User: How does this starting nanobody sit on its target, the Clostridium DNA-directed RNA polymerase subunit alpha, or possibly one domain of it?

Target: MRKNKRDELRELNLSIRAYNSLRNMGINTLEDLSMYSKKQLYQFKGIGIVSLRKIEKGLDKKNMKMEAV

Starting design: QWQLVESGGGLVQAGGSLRLSCTASGFTSRIWLTGWYRQTAGNEREWVAFINTKGLIIYADSVKGRFTISRDNAKNTVYLQMNSLKPEDTAVYYCAARDRSRDGRAGPVTYWGQGTPVTVSS

A model of the two together, with the target as the first chain:
């Protein structure tokens, strides 16, 4: 675990299935998450439209965006 | 100045194979080769094969089982082995690299190569 760093993914309020799917892909931070497009994330099990909306909202709060393609 | 140079494209008959390479050079920062995309005329560029910084690989459904991406970080090179090629694989193939945002705002900056044309004849 990272020293005193908050688990940024938990701030997205994702289901346990979606959260675990991101962690299994090696996605641990919002910066990691921004490296993917919505189309890429949608292909993973446990990542549906609701999860993608939460991801976009969390990134938007930090002035970050997902990859376009 | 920086370069992303794709090679290995060409004309091949359906069922054949090609291996694409993309080598990065001249970047002033540590960049990360992310994979391969392709584009046909009149259409948006689409993801083909992606590899993240930790080595996790994802493929577009249309190429699963036929294409294999690999990356050699020591050579700053990413490869795409394309087997069992189909006419619908005809496109210009691009590699991509990413770097951190330099102005501290939205996510990483993406760099594109010039593209290498692939034509699959029936």
């Amino acid at each position: 675990m990272r020293k005193n760093k908050r688990d940024e993914l938990r701030e997205l309020n994702l289901s346990i299935r979606a959260y675990n799917s991101l962690r299994n892909m090696g996605i641990n931070t919002l910066e990691d998450l921004s490296m993917y497009s919505k189309k890429q994330l949608y292909q993973f099990k446990g990542i549906g439209i609701v999860s993608l909306r939460k991801i976009e909202k969390g990134l938007d709060k930090k002035n970050m965006k997902m990859e376009a393609v | 100045q920086w370069q992303l140079v794709e090679s290995g494209g060409g004309l091949v008959q359906a069922g054949g194979s090609l291996r694409l390479s993309c080598t990065a050079s001249g970047f002033t920062s540590r960049i990360w080769l992310t994979g391969w995309y392709r584009q046909t005329a009149g259409n948006e560029r689409e993801w083909v094969a992606f590899i993240n910084t930790k080595g996790l690989i994802i493929y577009a459904d249309s190429v699963k089982g036929r294409f294999t991406i690999s990356r050699d970080n020591a050579k700053n090179t990413v490869y795409l082995q394309m087997n069992s090629l189909k006419p619908e694989d005809t496109a210009v193939y691009y590699c991509a690299a990413r770097d951190r945002s330099r102005d501290g705002r939205a996510g990483p900056v993406t760099y594109w190569g010039q593209g290498t044309p692939v034509t699959v004849s029936s």

Model: The structures and the binding outcomes drawn from them are computed, not measured. Numbering is sequential along each chain, not an antibody scheme.

In the binder's CDR2, Phe50 and Ile58 rest against target Tyr36 and Gln40, while Asn52 hydrogen-bonds to target Tyr36 and the Met25 backbone. Trp32 of CDR1 joins Arg98 and Pro108 of CDR3 around target Met35. Binder Arg98 and Arg100 form salt bridges with target Glu67 and Glu31, respectively. From the framework, Trp47 lies against target Gln40 and Gln43, and Tyr37 and Trp112 meet target Val69.

Each mutant is built on and compared with the reference, the best design so far.

User: What does I57P in CDR2 do?

Model: It comes out ahead in the prediction and becomes the reference. Binder Ile57 has no lasting target contact, and proline only grazes target Met25. Binder Tyr37 gains a hydrogen bond to the target Val69 backbone, while binder Arg98 loses its packing against target Glu67. Proline may help by restricting the backbone between neighbors that do make contact.

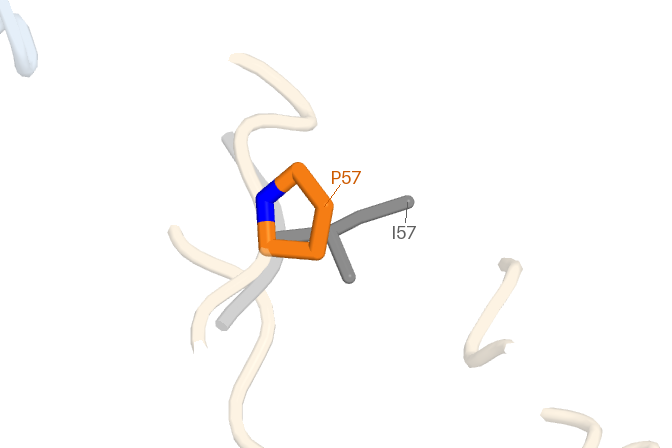
I57P, with the old side chain gray and the new one orange; target residues, blue in close-ups, are too distant to appear here. In every panel, a dashed line is a polar contact in that particular model; a bond that most other predictions lack is treated as absent in the text.

User: And D103G in CDR3?

Model: This mutant outperforms the reference in silico, so the substitution is kept alongside I57P. Aspartate and glycine both just brush target Glu31 and Met64, so the contacts don't explain it. Removing a negative charge near that glutamate, or freeing the loop's backbone, could help.

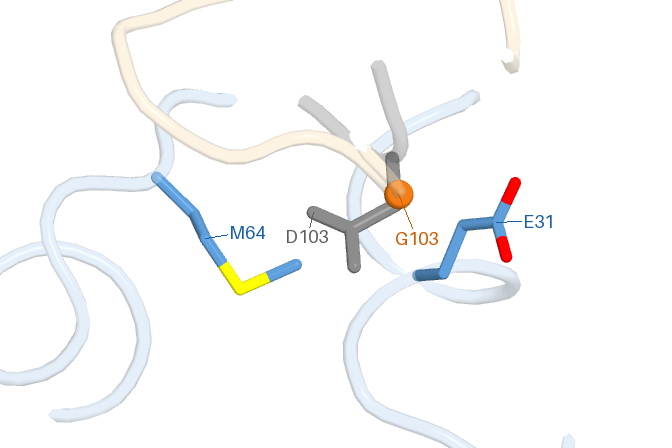
D103G beside target Glu31 and Met64.

User: How does R100I fare in the same loop?

Model: It comes out about level in the prediction, and the reference stays. Isoleucine gives up the arginine's salt bridge with target Glu31 but still leans on target Met35, suggesting that this bridge is dispensable.

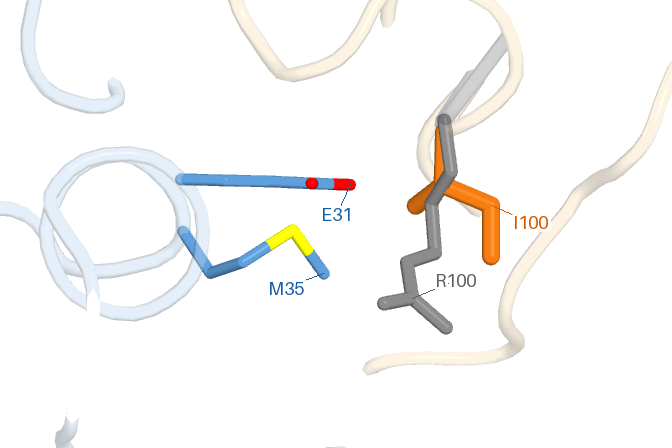
R100I with target Glu31 and Met35.

User: What about N52L in CDR2?

Model: It underperforms badly in silico. The hydrogen bonds from binder Asn52 to target Tyr36 and the Met25 backbone give way to nonpolar contact with target Met35 and Tyr36, and hydrogen bonds elsewhere lapse too. Leucine is similar in size but has no amide, so this spot probably needs a polar partner.

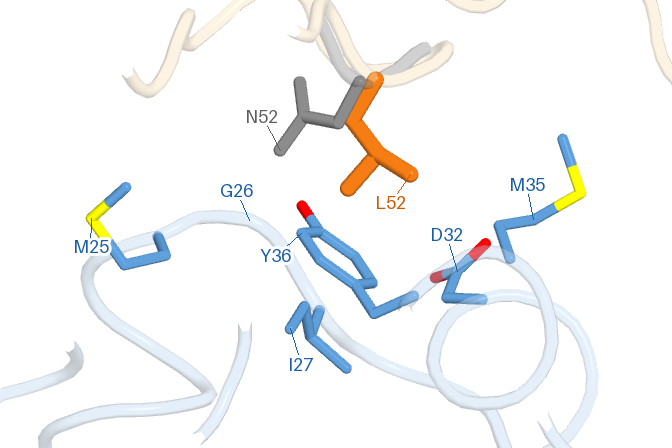
N52L among target Met25, Gly26, Asp32, Met35 and Tyr36.

User: What happens with I58A?

Model: The mutant comes out behind in the prediction. Ile58 of CDR2 nestles against target Tyr36, Gln40 and Phe44, whereas alanine meets target Gln43 and Phe44. The framework picks up contacts with target Lys39 and Gln40, but these apparently cannot replace a larger hydrophobic side chain against the aromatic rings.

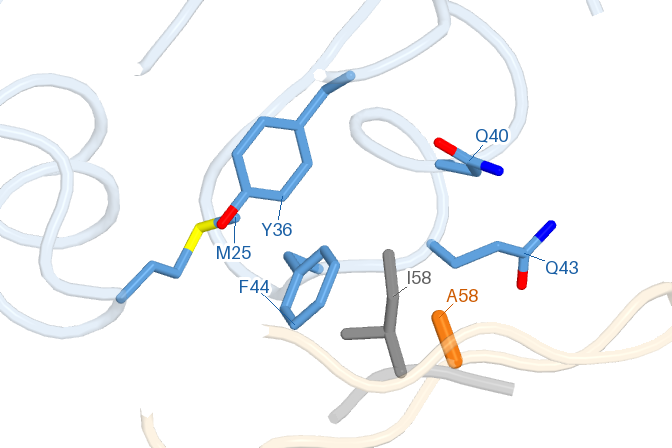
I58A with target Tyr36, Gln40, Gln43 and Phe44.

User: How about R100F?

Model: In silico, it underperforms the reference. Phenylalanine keeps contact with target Met35 and loses the salt bridge to target Glu31. Isoleucine does the same at no clear cost, so the ring's bulk or shape is a likelier cause than the missing charge. Binder Pro108 also comes away from target Glu67.

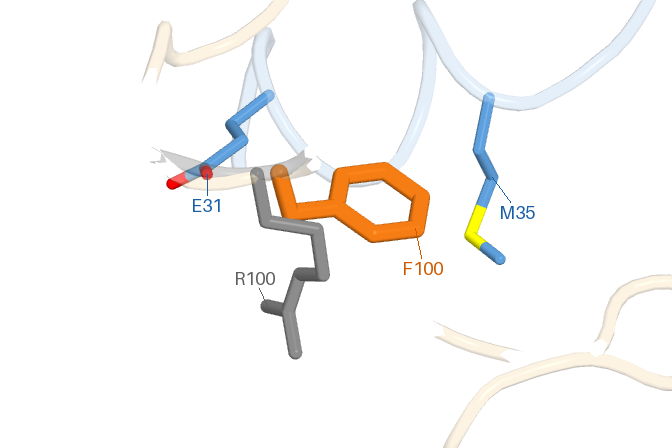
R100F next to target Glu31 and Met35.

User: What does K54G do in CDR2?

Model: It comes out behind in the prediction. Binder Lys54 only skims target Gly26 and Asn28, and glycine makes no persistent contact. Binder Arg100 also leaves target Met35. Such small changes explain little, though glycine might loosen the loop.

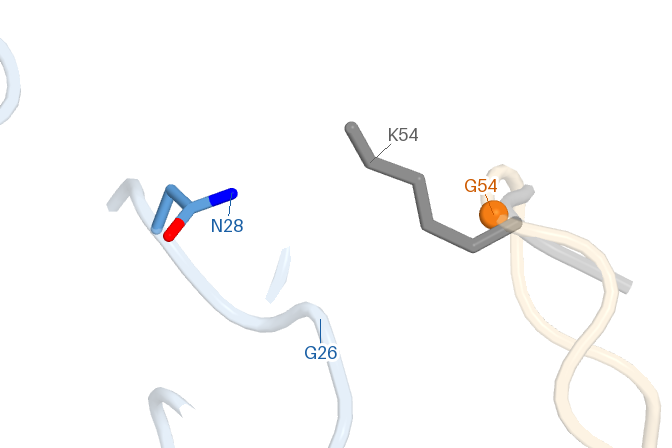
K54G near target Gly26 and Asn28.

User: And G103E?

Model: This substitution underperforms in silico. Glutamate loses glycine's faint contact with target Glu31 and Met64. Binder Arg100 gains a salt bridge to target Asp32, but binder Arg105 and Ala106 lose their hydrogen bonds to the target backbone at Lys62 and Asn63. Both acidic residues trail glycine here, which fits either charge repulsion or a need for flexibility.

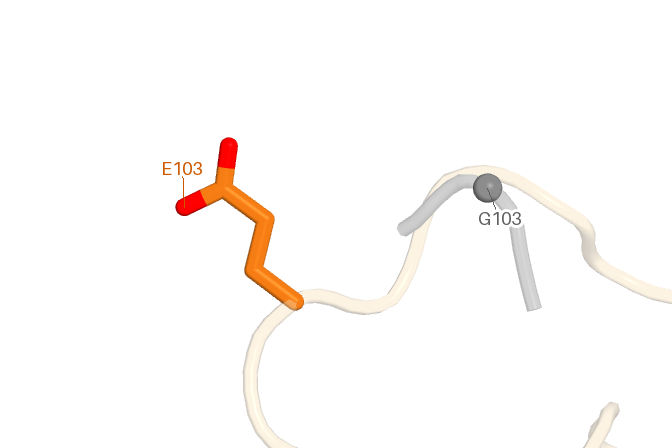
G103E, with the old binder laid onto the new pose and no target residue near enough to draw.

User: What comes of Y59D, at the end of CDR2?

Model: The prediction puts it far behind. Either residue hydrogen-bonds to target Gln43 through its backbone, so the direct contact is unchanged. The losses lie elsewhere: binder Thr53, Lys64 and Ala106 let go of target Met35, Gln43 and Asn63, respectively. The tyrosine ring may support the binder's own structure in a way a small, charged residue cannot.

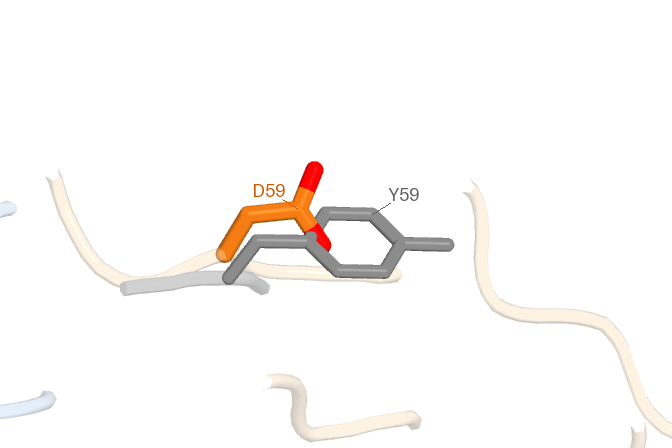
Y59D, with no target residue within drawing range.

User: How does R98F in CDR3 compare?

Model: It underperforms by a wide margin in silico. In the reference, binder Arg98 hydrogen-bonds to the side chain and backbone of target Ser34, lies along target Met35 and forms a salt bridge with target Glu67. The mutant cannot be placed reliably, so its contacts are unknown, but a phenylalanine side chain could supply none of those polar interactions.

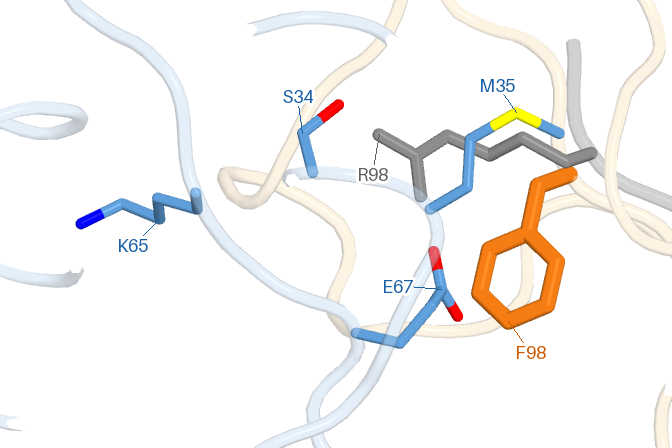
R98F laid onto the earlier design's pose, with target Ser34, Met35, Lys65 and Glu67.

User: And R98W?

Model: This mutant also comes out far behind in the prediction. Tryptophan lies against target Glu31, Met35 and Glu67 and hydrogen-bonds to the last, but the salt bridge and the bonds to target Ser34 are gone. Binder Arg100 also loses target Glu31 and Met35, perhaps crowded out by the large ring.

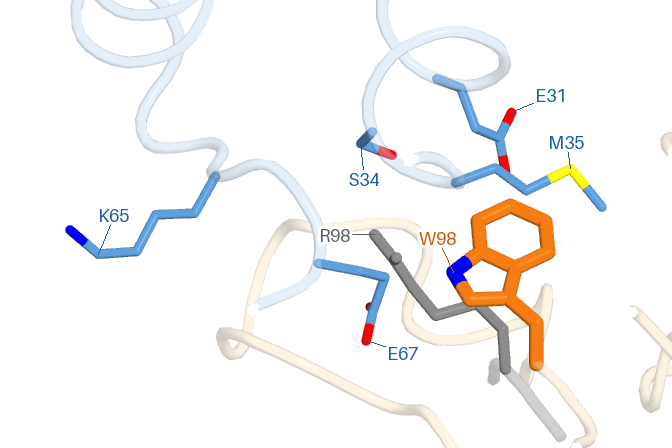
R98W among target Glu31, Ser34, Met35 and Glu67.

User: What about P108E, further along CDR3?

Model: It underperforms in silico. Binder Pro108 rests against target Lys65 and Glu67, while glutamate finds no stable partner. The pose moves, bringing binder Trp32 onto target Asp32 and binder Leu33 onto target Met35 and Tyr36, as binder Phe50 loses its packing. The loop may miss proline's rigidity, or the new charge may be repelled by target Glu67.

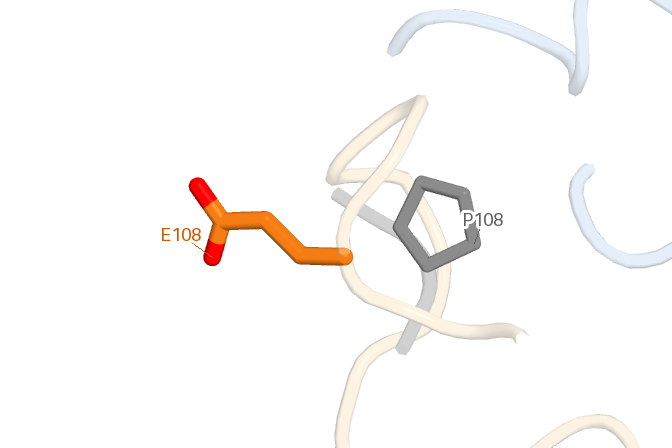
P108E, with the old binder superimposed on the new pose and no target residue close enough to show.

User: Where does R98H land?

Model: It comes out behind in the prediction. Histidine keeps contact with target Met35 but loses arginine's links to target Ser34 and Glu67. Being shorter and mostly uncharged, it probably cannot span these partners.

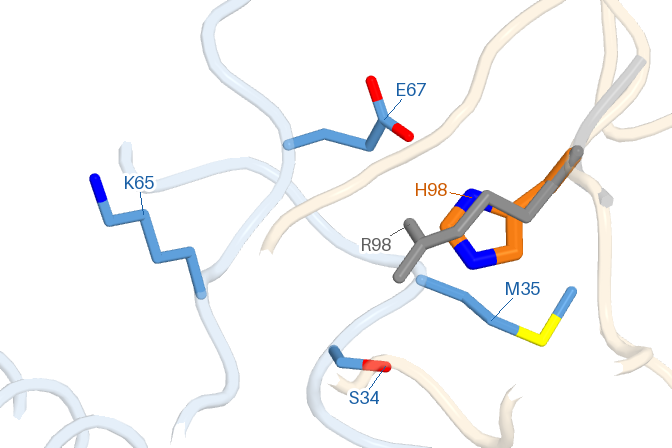
R98H with target Ser34, Met35, Lys65 and Glu67.

User: And R98L?

Model: Leucine likewise underperforms in silico, retaining only the contact with target Met35. Covering that methionine seems insufficient without arginine's polar tip. Leucine and histidine cost less than phenylalanine or tryptophan, which suggests an extra penalty for large rings.

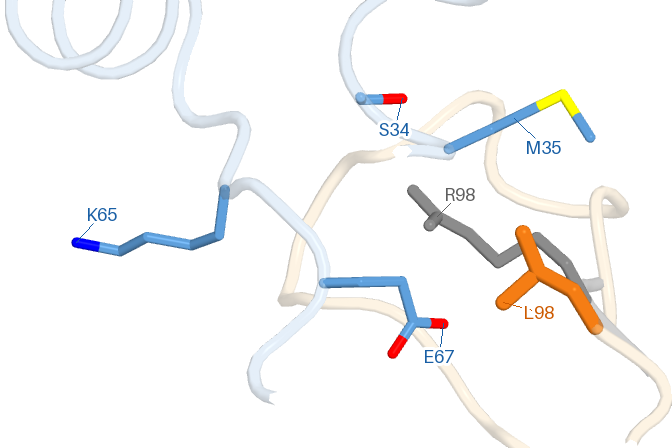
R98L beside target Ser34, Met35, Lys65 and Glu67.

User: What does I58E do?

Model: It falls far behind in the prediction. No dependable pose emerges, so its contacts cannot be described. Binder Ile58 sits against target Tyr36, Gln40 and Phe44, and burying a charge on this largely aromatic patch is likely to be costly. As with alanine, the inference is that hydrophobic bulk belongs here.

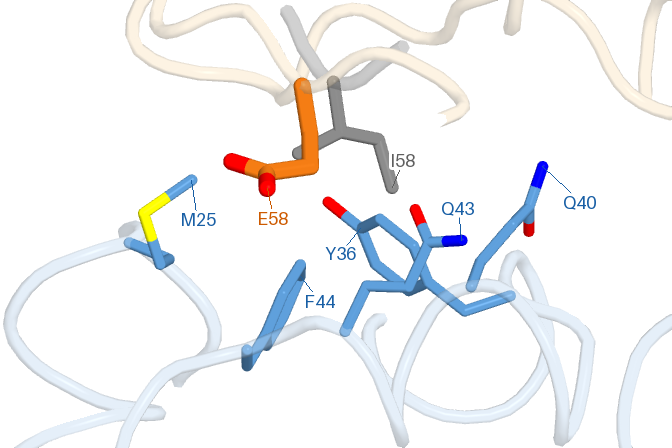
I58E with target Met25, Tyr36, Gln40 and Phe44.

User: How does D99V in CDR3 fare?

Model: It outperforms the reference in silico and replaces it, carrying I57P and D103G along. Binder Asp99 has no consistent target contact, and valine only brushes target Met35, but the binder settles differently. Its Trp32 gains target Asp32 and its Leu33 gains target Met35 and Tyr36. Binder Phe50 leaves those last residues, and binder Asn52 loses its hydrogen bond to target Tyr36.

P108E brings a similar shift yet trails, so the movement alone is an unlikely explanation. Removing a negative charge near the target's methionine and its acidic neighbors may be what helps.

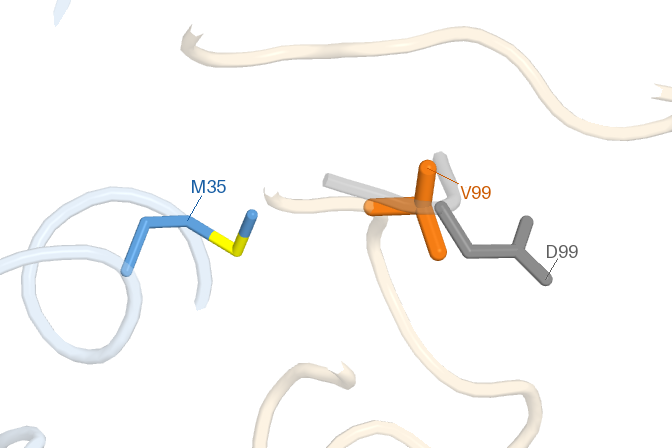
D99V near target Met35, with the old binder laid onto the new pose.

User: What about R100K on this reference?

Model: The two are roughly tied in silico, so arginine stays. Binder Arg100 now forms salt bridges with target Glu31 and Asp32. Lysine keeps the latter and still lies against target Glu31 and Met35, while binder Arg98 regains its bridge to target Glu67. One long, positive side chain appears to stand in for the other.

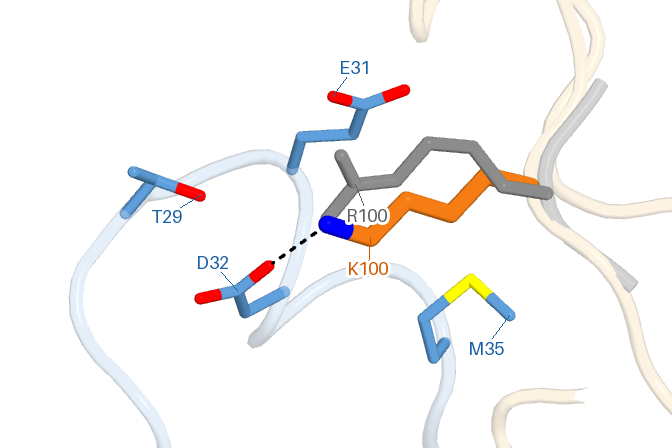
R100K among target Thr29, Glu31, Asp32 and Met35.

User: What happens with R98S?

Model: It comes out far behind in the prediction. In this reference, binder Arg98 hydrogen-bonds to target Gln40 and the backbones of target Met35 and Val69, and rests against target Met35 and Glu67. Serine offers just a hydrogen bond to that glutamate. The pose changes, restoring CDR2 contacts with target Tyr36 but undoing the new ones from binder Trp32 and Leu33. Serine is probably too short to tie this region together.

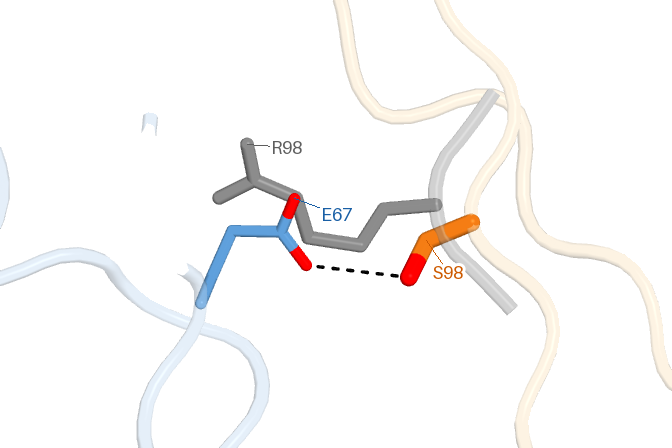
R98S with target Glu67, the old binder overlaid on the new pose.

User: And R98W, now with D99V present?

Model: It again underperforms heavily in silico. This time the mutant has no trustworthy placement, so there are no contacts to compare. A rigid ring presumably cannot reproduce arginine's hydrogen bonds to target Met35, Gln40 and Val69.

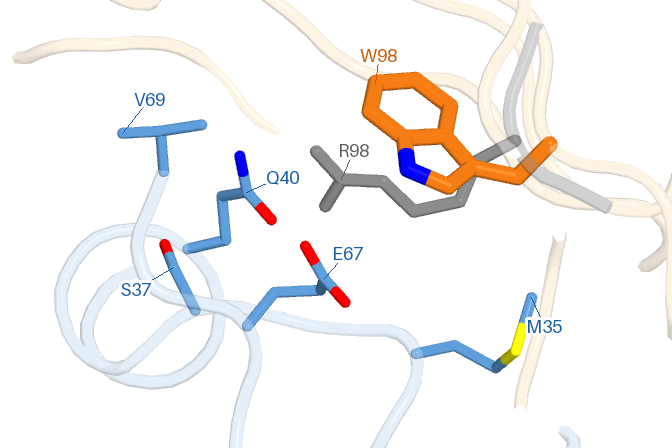
R98W laid onto the earlier design's pose, with target Met35, Gln40, Glu67 and Val69.

User: Which design is best overall?

Model: The one carrying I57P, D99V and D103G comes out far ahead of the start in the prediction, with a confidently modelled interface.

Final design: QWQLVESGGGLVQAGGSLRLSCTASGFTSRIWLTGWYRQTAGNEREWVAFINTKGLPIYADSVKGRFTISRDNAKNTVYLQMNSLKPEDTAVYYCAARVRSRGGRAGPVTYWGQGTPVTVSS

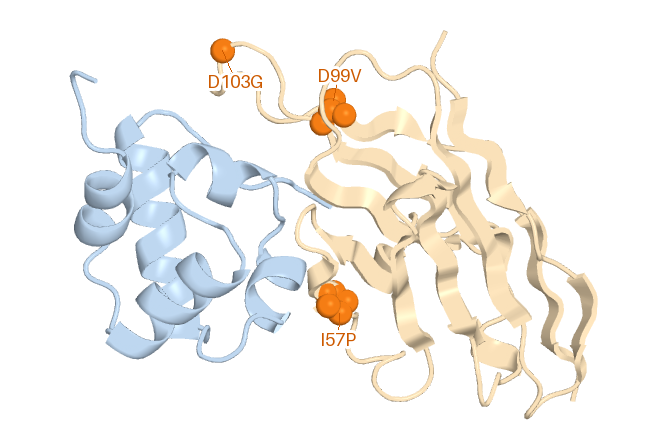
The whole final complex, with the target pale blue, the binder pale orange and side chains that differ from the start as orange spheres.

User: What does this target want from a binder?

Model: The predictions favor a binder that covers target Met35, Tyr36 and Phe44 and hydrogen-bonds around them. On the binder, that means arginine at 98 for its reach and polar tip, a substantial hydrophobic residue such as isoleucine at 58, and asparagine at 52 to meet the target backbone. Binder Trp32, Leu33 and Pro108 close around target Met35, while framework Tyr37, Trp47, Asp61 and Lys64 engage target Gln40 or Gln43. Binder Tyr59 and Lys54 are worth keeping despite little side-chain contact, and position 100 accepts arginine, lysine or, in the earlier pose, isoleucine.

The favored substitutions hardly touch the target: proline at binder position 57, valine at 99 and glycine at 103. The predictions argue against acidic residues at binder positions 58, 59, 99, 103 and 108, and against leucine at 52, glycine at 54, alanine at 58, phenylalanine at 100 and every replacement tried for Arg98.